Researcher: The target is a desulfoferrodoxin ferrous iron-binding domain-containing protein from Bacteroidota, possibly just one domain of it. The binder is a nanobody.

Target sequence: MKKIILPFIFLTLFALASKADPAKKVNLIYKSDTLSIEIVHPVKNANDHYIDLIIVLIDDKEFKTYKPKKQTNINAELMKIVIPKLKKGSEIVVKTRCNQFGNKNGSLDVQ

Starting nanobody: QVQLQESGGGLVQPGGSLTLSCAASGYTISDYVMGWFRQAPGKENEGVAAINPNGGRTTYADSVKGRFTISRDNAKDTVYLRMNSLKPEDTAIYYCASARFDLKDPSDVDYWGQGTQVTVSS

Folding the sequences together gives this model.
Amino acid sequence: MKKIILPFIFLTLFALASKADPAKKVNLIYKSDTLSIEIVHPVKNANDHYIDLIIVLIDDKEFKTYKPKKQTNINAELMKIVIPKLKKGSEIVVKTRCNQFGNKNGSLDVQ
Amino acid sequence: QVQLQESGGGLVQPGGSLTLSCAASGYTISDYVMGWFRQAPGKENEGVAAINPNGGRTTYADSVKGRFTISRDNAKDTVYLRMNSLKPEDTAIYYCASARFDLKDPSDVDYWGQGTQVTVSS
């Protein structure tokens, strides 16, 4: 039996990761055909330090992409998205990126 | 089809300078975190530098800080690594990397370049 060893997969520590400032938490509520997204991300200046990419996936397929140019306020990025007719058991994933590096995801199974 | 192609590697004396380029094709880099990694013979892959999508934020490994500068030109879909004060320990294959979200873990990288050899010999 031949083992395939991928030459670029190592147990390496990226020193660069220590500079990241991802969101602390991504809270999701789906109610009345509306997805409410709260991306907890405390910052000193919401015009300079913010979540610059948000991708909403439904059942592993990209549904919508947002590219904010500033944060809603110094504590969080907040948004609401109308997504009608999601079935019970659908999975919503929201992927987020900070403009100063770092990512954080949230997920929700539709009830 | 997406491709990242590095160029500008070569042989240089200690204390010398090189600038690496990474040209992207098949996509637009303006929404991506871009970075450089290197692997020396017998050593683990290490992150060298990263730059955020609009170029306003950069980060560097401690071993290259003050000597290397990452930059990007989104209009040309190209990322650069200017390397000054080169040392023998900088000898490695240098790889460009592109990630939509993060470069902190090799598994999060969406696209890898082909690599370019940099050799610093005395």

How does the nanobody sit?

Modeller: Every structure, gain, loss and neutral effect here is a computational estimate, not a measurement. Numbering is sequential along each chain, with no antibody scheme.

In the binder's CDR3, Phe101 lies against target Leu53, Ile55, Lys95, Thr96, Arg97 and Asn103. The target has its own Phe101, surrounded by binder Val33 and much of CDR2. Binder Asp31, Arg57 and Arg100 form salt bridges with target Lys67, Asp48 and Glu62, respectively, while binder Phe37 and Pro106 rest on Phe14 in a target helix.

Researcher: One mutant changes aspartate 31 to asparagine, isoleucine 51 to arginine and asparagine 52 to aspartate. Is that favourable for binding?

Modeller: In CDR1, Asp31 pairs with target Lys67. In CDR2, Ile51 grazes target Phe101, while Asn52 lies against that ring and hydrogen-bonds to the target's Asn99 backbone. The prediction is strongly unfavourable, and no reliable pose emerges. Losing a salt bridge and adding charges near an aromatic ring could both contribute.

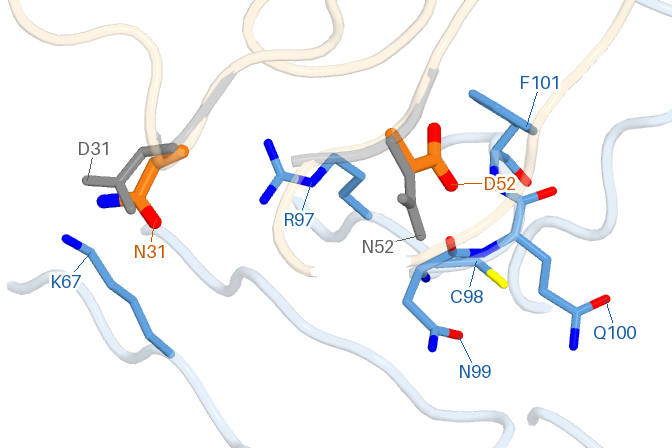
Asparagine 52 to aspartate and aspartate 31 to asparagine are laid onto the earlier pose, with old side chains gray, new ones orange and target residues, including Lys67, Asn99 and Phe101, blue. Only one of the repeated predictions is pictured each time, with dashes for its possible hydrogen bonds; some don't hold up in repeat predictions, and the text doesn't count them.

Researcher: Which way does affinity move with aspartate 31 to glycine and proline 53 to glutamine?

Modeller: Asp31 has that salt bridge, and Pro53 in CDR2 leans on target Arg97. Predicted affinity moves sharply downward. Gly31 keeps a backbone hydrogen bond to target Arg97 and Gln53 adds one to target Asp52, but the pose shifts and the bridges to target Lys67 and Asp48 disappear. Those losses may outweigh the new bond.

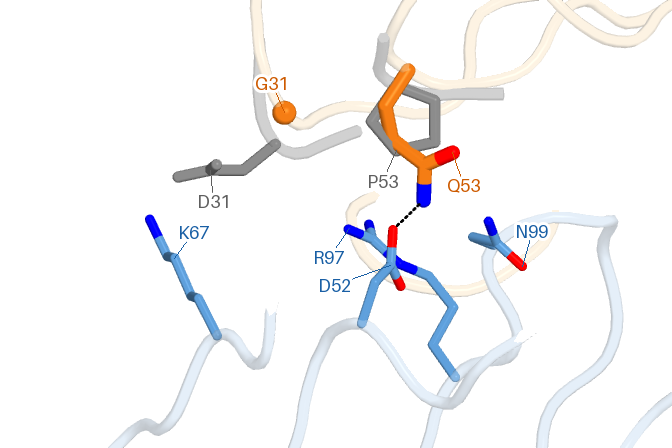
Proline 53 to glutamine and aspartate 31 to glycine appear with target Asp52, Lys67 and Arg97.

Researcher: What is the expected outcome of threonine 58 to lysine, arginine 100 to methionine and leucine 103 to isoleucine?

Modeller: Thr58 and Leu103 only brush target Phe101 and Phe14, respectively, whereas Arg100 engages target Ile55, Glu62 and Arg97. Binding is predicted to be greatly impaired, with no dependable pose. Removing the arginine is a plausible cause, though it is not isolated.

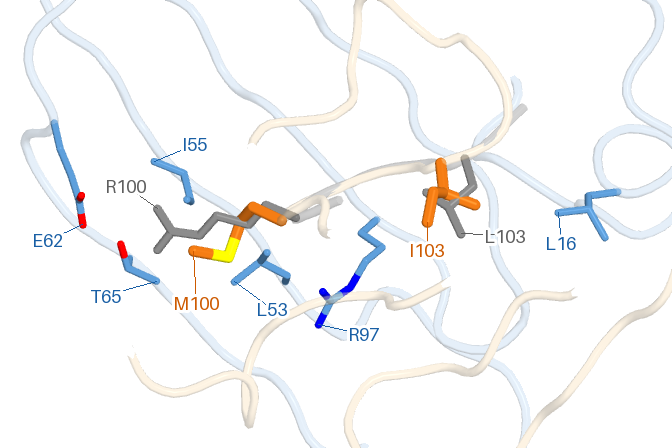
Arginine 100 to methionine and leucine 103 to isoleucine are shown with target Leu16, Ile55, Glu62 and Arg97.

Researcher: What affinity change is expected for alanine 50 to isoleucine?

Modeller: Ala50, in CDR2, touches target Phe101. The model gives no change to speak of. Isoleucine also reaches target Leu16, but binder Thr59 loses target Phe101, perhaps an even trade. The starting design remains the baseline.

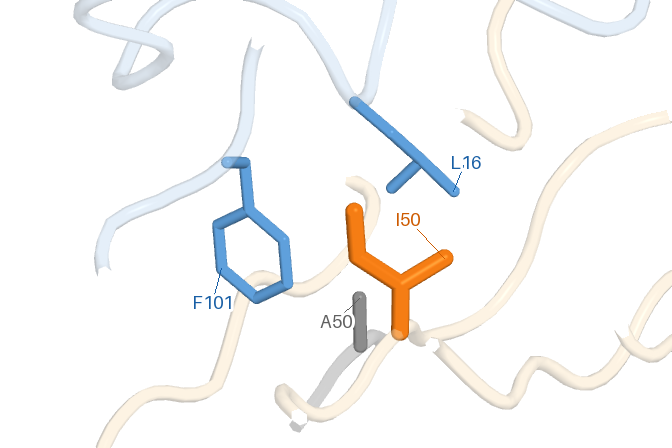
Alanine 50 to isoleucine is shown beside target Leu16 and Phe101.

Researcher: Is complex formation favoured or disfavoured by glycine 56 to asparagine with arginine 57 to lysine?

Modeller: Both are in CDR2. Gly56 has no lasting contact, while Arg57 bonds to target Asp48 and lies along target Gln100 and Phe101. Formation is predicted to be favoured, and this mutant becomes the baseline. Lys57 keeps the salt bridge and the Gln100 contact, Asn56 finds no steady partner, and framework Trp112 meets target Leu6. These contacts do not clearly explain the gain.

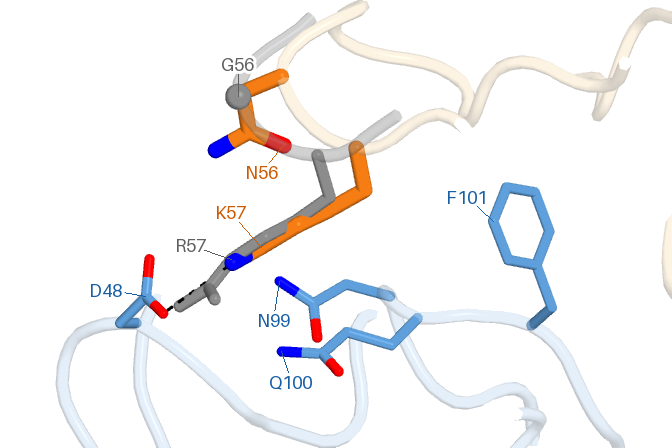
Arginine 57 to lysine and glycine 56 to asparagine appear with target Asp48, Asn99, Gln100 and Phe101.

Researcher: Is it favourable to combine asparagine 52 to threonine, asparagine 54 to glycine and lysine 104 to arginine?

Modeller: Asn52 contacts target Asn99 and Phe101, Asn54 skims target Tyr50, and Lys104 in CDR3 grazes target Leu13 and Phe14. The prediction is neutral, so the baseline stays. In a shifted pose, Thr52 meets target Gln100 and Phe101, Arg104 meets target Leu13 and Ala17, and binder Asn56 takes over the Asn99 backbone bond. Losing the bridge to target Asp48 may help offset those additions.

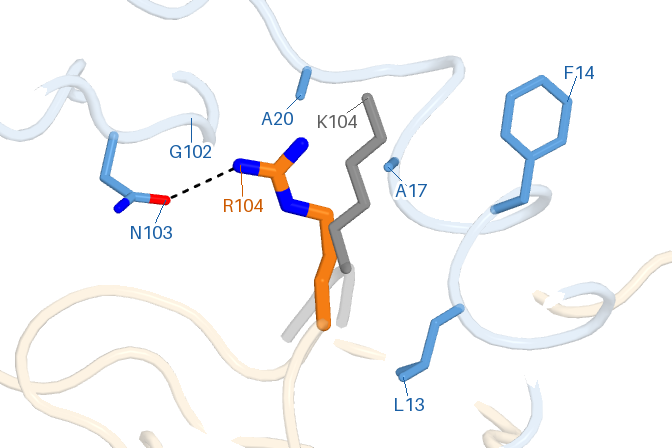
Lysine 104 to arginine is shown with target Leu13, Phe14 and Ala17.

Researcher: Which direction does affinity take with valine 33 to alanine?

Modeller: Val33, in CDR1, presses against target Phe101. Computed affinity falls steeply. Alanine hardly reaches the ring, and binder Trp112 loses target Leu6. This lone swap suggests that valine's branched, nonpolar bulk fills an important space.

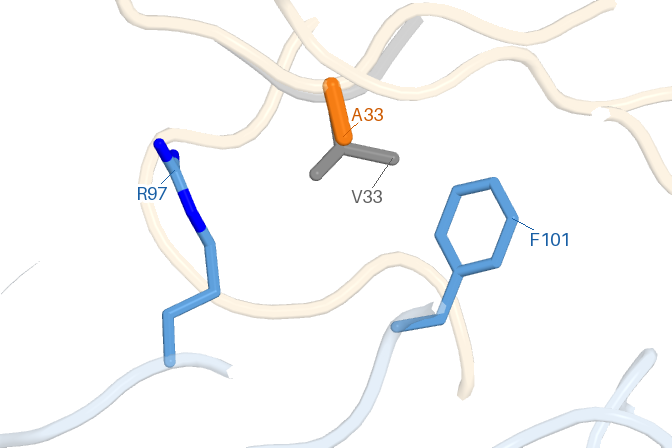
Valine 33 to alanine appears beside target Arg97 and Phe101.

Researcher: How should proline 53 to alanine compare with the baseline?

Modeller: Pro53 rests on target Arg97. Binding is predicted to improve, making this the new baseline. Ala53 itself makes little contact, but binder Asp31, Val33 and Arg100 gain packing against target Lys67, Arg97 and Ile55, respectively. A small residue without proline's ring may let its neighbours settle closer.

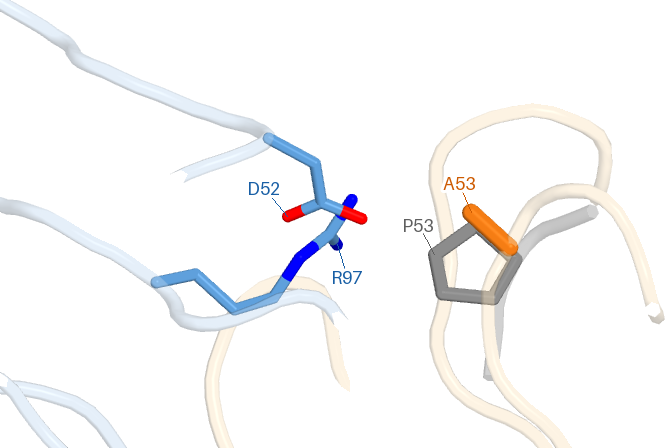
Proline 53 to alanine is shown with target Asp52 and Arg97.

Researcher: What is the expected affinity change for aspartate 105 to asparagine?

Modeller: Asp105, in CDR3, only skims target Phe14. Essentially no change is predicted, and the swap is not kept. Asn105 just brushes target Leu13, so the charge seems to matter little here.

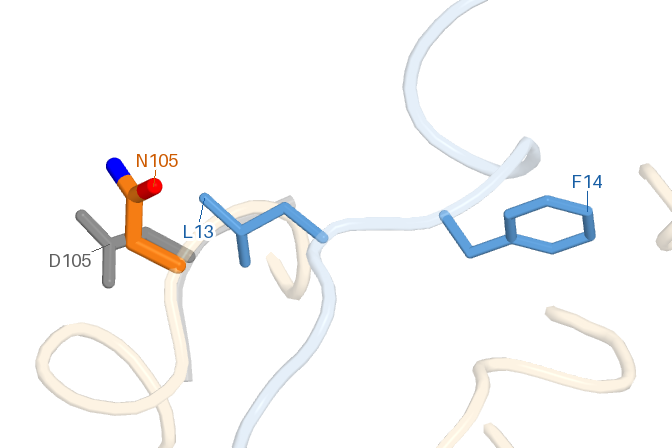
Aspartate 105 to asparagine appears with target Leu13 and Phe14.

Researcher: Does lysine 104 to arginine alone favour or disfavour the complex?

Modeller: Lys104 now lies against target Ala17. Modelled formation is unaffected, so lysine stays. Arginine also reaches target Ala20, but touching another small side chain apparently adds little.

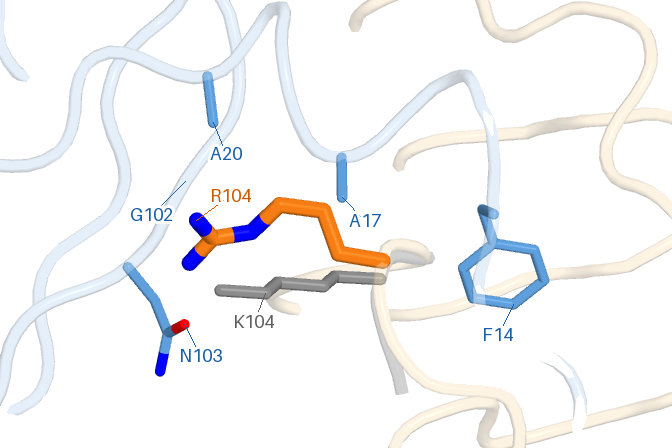
Lysine 104 to arginine is shown with target Phe14, Ala17 and Ala20.

Researcher: Is leucine 103 to proline a favourable swap?

Modeller: Leu103, in CDR3, has no consistent partner in this baseline. The predicted effect is neither favourable nor harmful, and the baseline holds. Pro103 meets target Leu13 and binder Asp102 gains contacts with target Phe101 and Gly102, while binder Arg100 loses target Ile55. These changes may cancel.

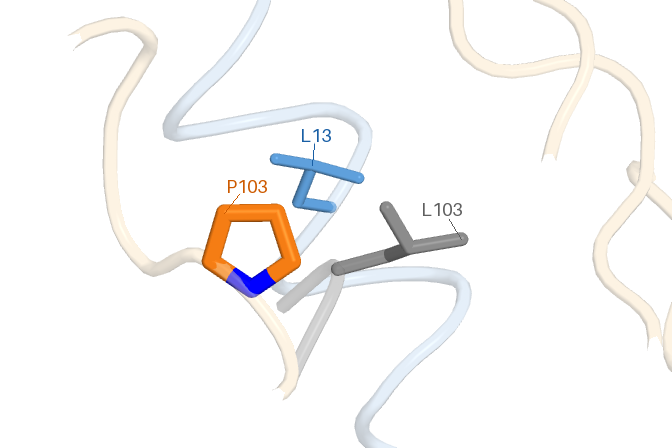
Leucine 103 to proline appears beside target Leu13.

Researcher: Where does affinity go with arginine 100 to glutamine and aspartate 102 to phenylalanine?

Modeller: Arg100 lies on target Ile55 and pairs with target Glu62, while Asp102 grazes target Gly102 and Asn103. Predicted affinity goes far down. Gln100 keeps the backbone bond to target Arg97 and touches target Leu53, and Phe102 meets target Phe101. Neutral glutamine cannot form the salt bridge. Both mutants lacking Arg100 fare badly, which points to its charge, though each carries other swaps.

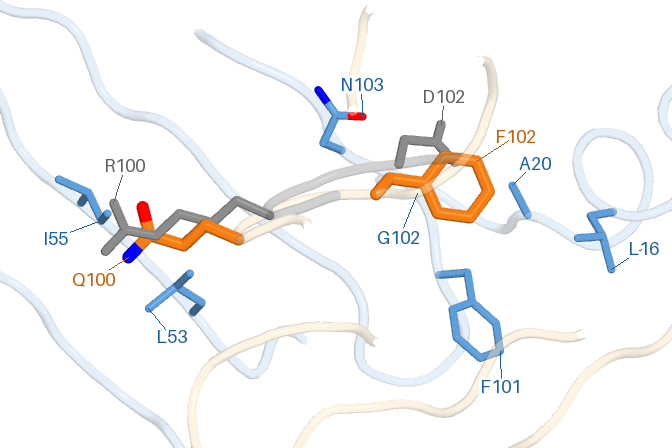
Arginine 100 to glutamine and aspartate 102 to phenylalanine are shown with target Leu53, Ile55, Phe101 and Asn103.

Researcher: How should isoleucine 51 to glycine with threonine 58 to tyrosine fare against the baseline?

Modeller: Both original CDR2 residues make only glancing contact with target Phe101. Binding is predicted to be impaired. The replacements touch it just as lightly, so contacts offer no explanation. Glycine might loosen the structure supporting CDR2.

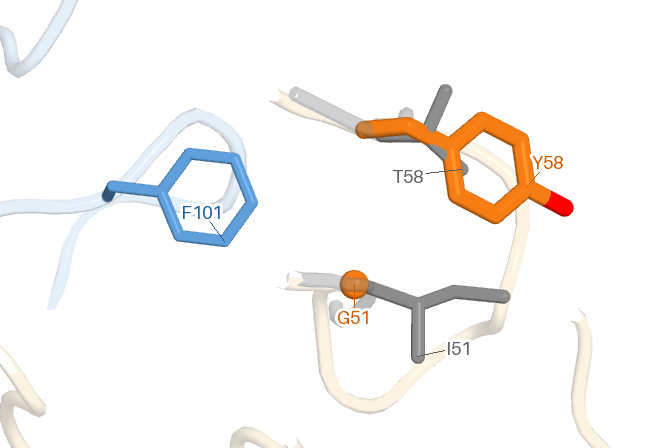
Threonine 58 to tyrosine and isoleucine 51 to glycine appear with target Phe101.

Researcher: What affinity change is expected from asparagine 52 to threonine, asparagine 54 to glycine and leucine 103 to proline?

Modeller: Asn52 bonds to the target's Asn99 backbone and touches its Phe101, Asn54 skims target Tyr50, and Leu103 lacks a steady partner. An increase is predicted, and all three swaps enter the baseline.

The pose shifts. Thr52 fits against target Asn99, Gln100 and Phe101, Gly54 has no lasting contact, and binder Asn56 supplies the backbone bond. Pro103 lies on target Phe10 and Phe14, and binder Val33 and Ala50 also reach Phe14. This nonpolar cluster may outweigh the lost bridge to target Asp48. Each swap appeared earlier in a neutral mutant, so the benefit seems to depend on context.

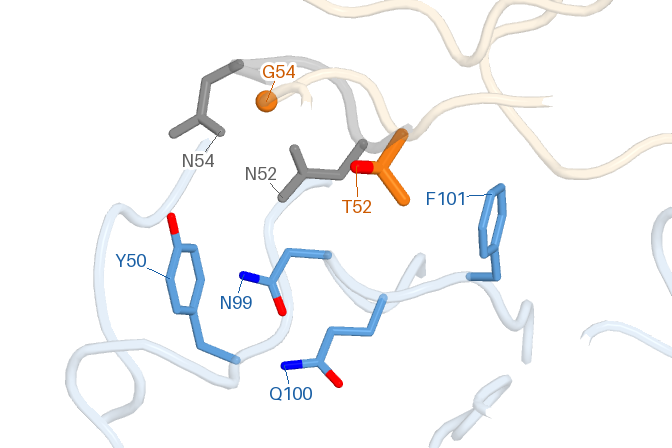
Asparagine 52 to threonine and asparagine 54 to glycine are shown with target Tyr50, Asn99, Gln100 and Phe101.

Researcher: Is the complex favoured or disfavoured by lysine 104 to arginine with aspartate 105 to asparagine?

Modeller: Both residues now just brush target Phe10. The complex is disfavoured in the prediction. Arg104 makes only faint contacts and Asn105 no steady ones. The pose moves, separating binder Val33 and Ala50 from target Phe14, and binder Phe37 from target Phe10, which probably accounts for the decline.

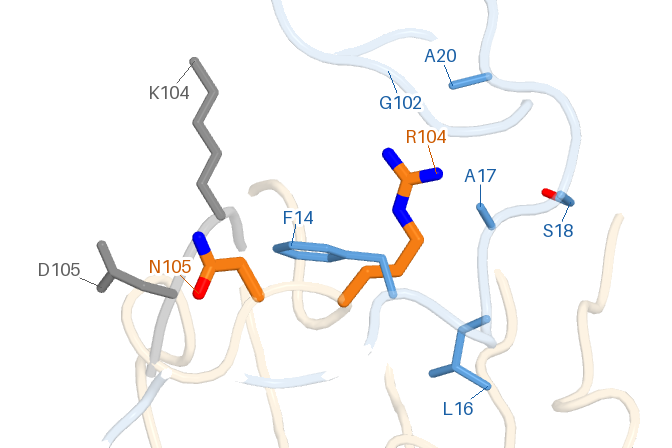
Lysine 104 to arginine and aspartate 105 to asparagine appear with target Phe14, Ser18 and Ala20, with the old binder laid onto the new pose.

Researcher: Is lysine 104 to arginine favourable by itself on this baseline?

Modeller: Lys104 starts from the same light contact with target Phe10. The prediction is unfavourable. Arg104 settles on target Leu16, the pose shifts, and the same helix contacts vanish. A previously neutral swap now carries a cost, probably because this baseline has packing that arginine disturbs.

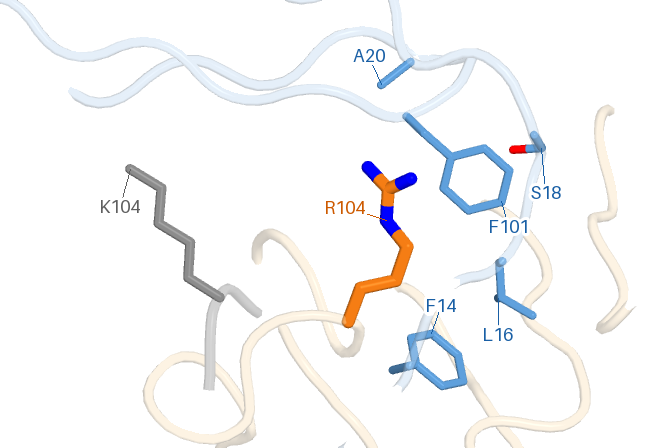
Lysine 104 to arginine is shown with target Phe14, Leu16 and Ser18, with the old binder laid onto the new pose.

Researcher: Which way does affinity move with phenylalanine 101 to tyrosine in the binder?

Modeller: That ring contacts target Leu53, Ile55, Lys95, Thr96, Arg97 and Asn103. Computed affinity moves downward. Tyr101 hydrogen-bonds to target Asn105 but keeps its packing only with Lys95 and Asn103. Accommodating the hydroxyl seems to draw the ring off the nonpolar patch.

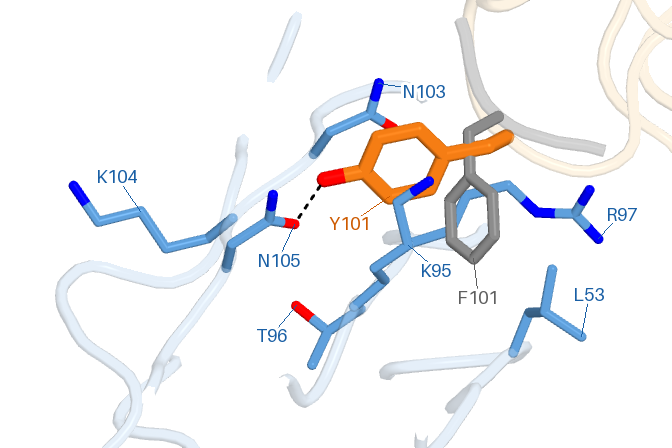
Phenylalanine 101 to tyrosine appears with target Leu53, Lys95, Arg97, Asn103 and Asn105.

Researcher: Which design is best overall?

Modeller: The one carrying Thr52, Ala53, Gly54, Asn56, Lys57 and Pro103. It is predicted to bind far better than the start, with a confidently modelled interface.

Final sequence: QVQLQESGGGLVQPGGSLTLSCAASGYTISDYVMGWFRQAPGKENEGVAAITAGGNKTTYADSVKGRFTISRDNAKDTVYLRMNSLKPEDTAIYYCASARFDPKDPSDVDYWGQGTQVTVSS

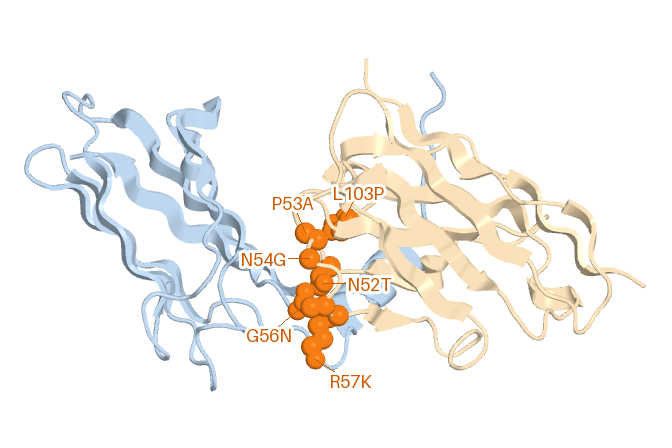
The whole final complex shows the target in pale blue and the binder in pale orange, with side chains that differ from the start as orange spheres.

Researcher: What does this target want from a binder?

Modeller: The predictions favour close nonpolar packing. Single swaps support phenylalanine at binder position 101, against the target's strands, and valine at 33, against target Phe101. The best design also covers the target's helical Phe10 and Phe14 with binder residues including Phe37, Ala50 and Pro103.

They favour keeping the binder's acidic Asp31 and basic Arg100 opposite target Lys67 and Glu62, although that evidence comes from combined swaps. The bridge to target Asp48 appears dispensable. In CDR2, alanine is preferred to proline at 53, while Thr52, Asn56 and Lys57 together suit the target's Asn99 to Phe101 stretch.

They argue against shrinking binder Val33, adding a hydroxyl at 101, or placing arginine at 104 once the helix packing has formed. New charges at 51 and 52, and glycine at 51, are suspect but not isolated. An added hydrogen bond is no assurance of better predicted binding when existing packing is lost.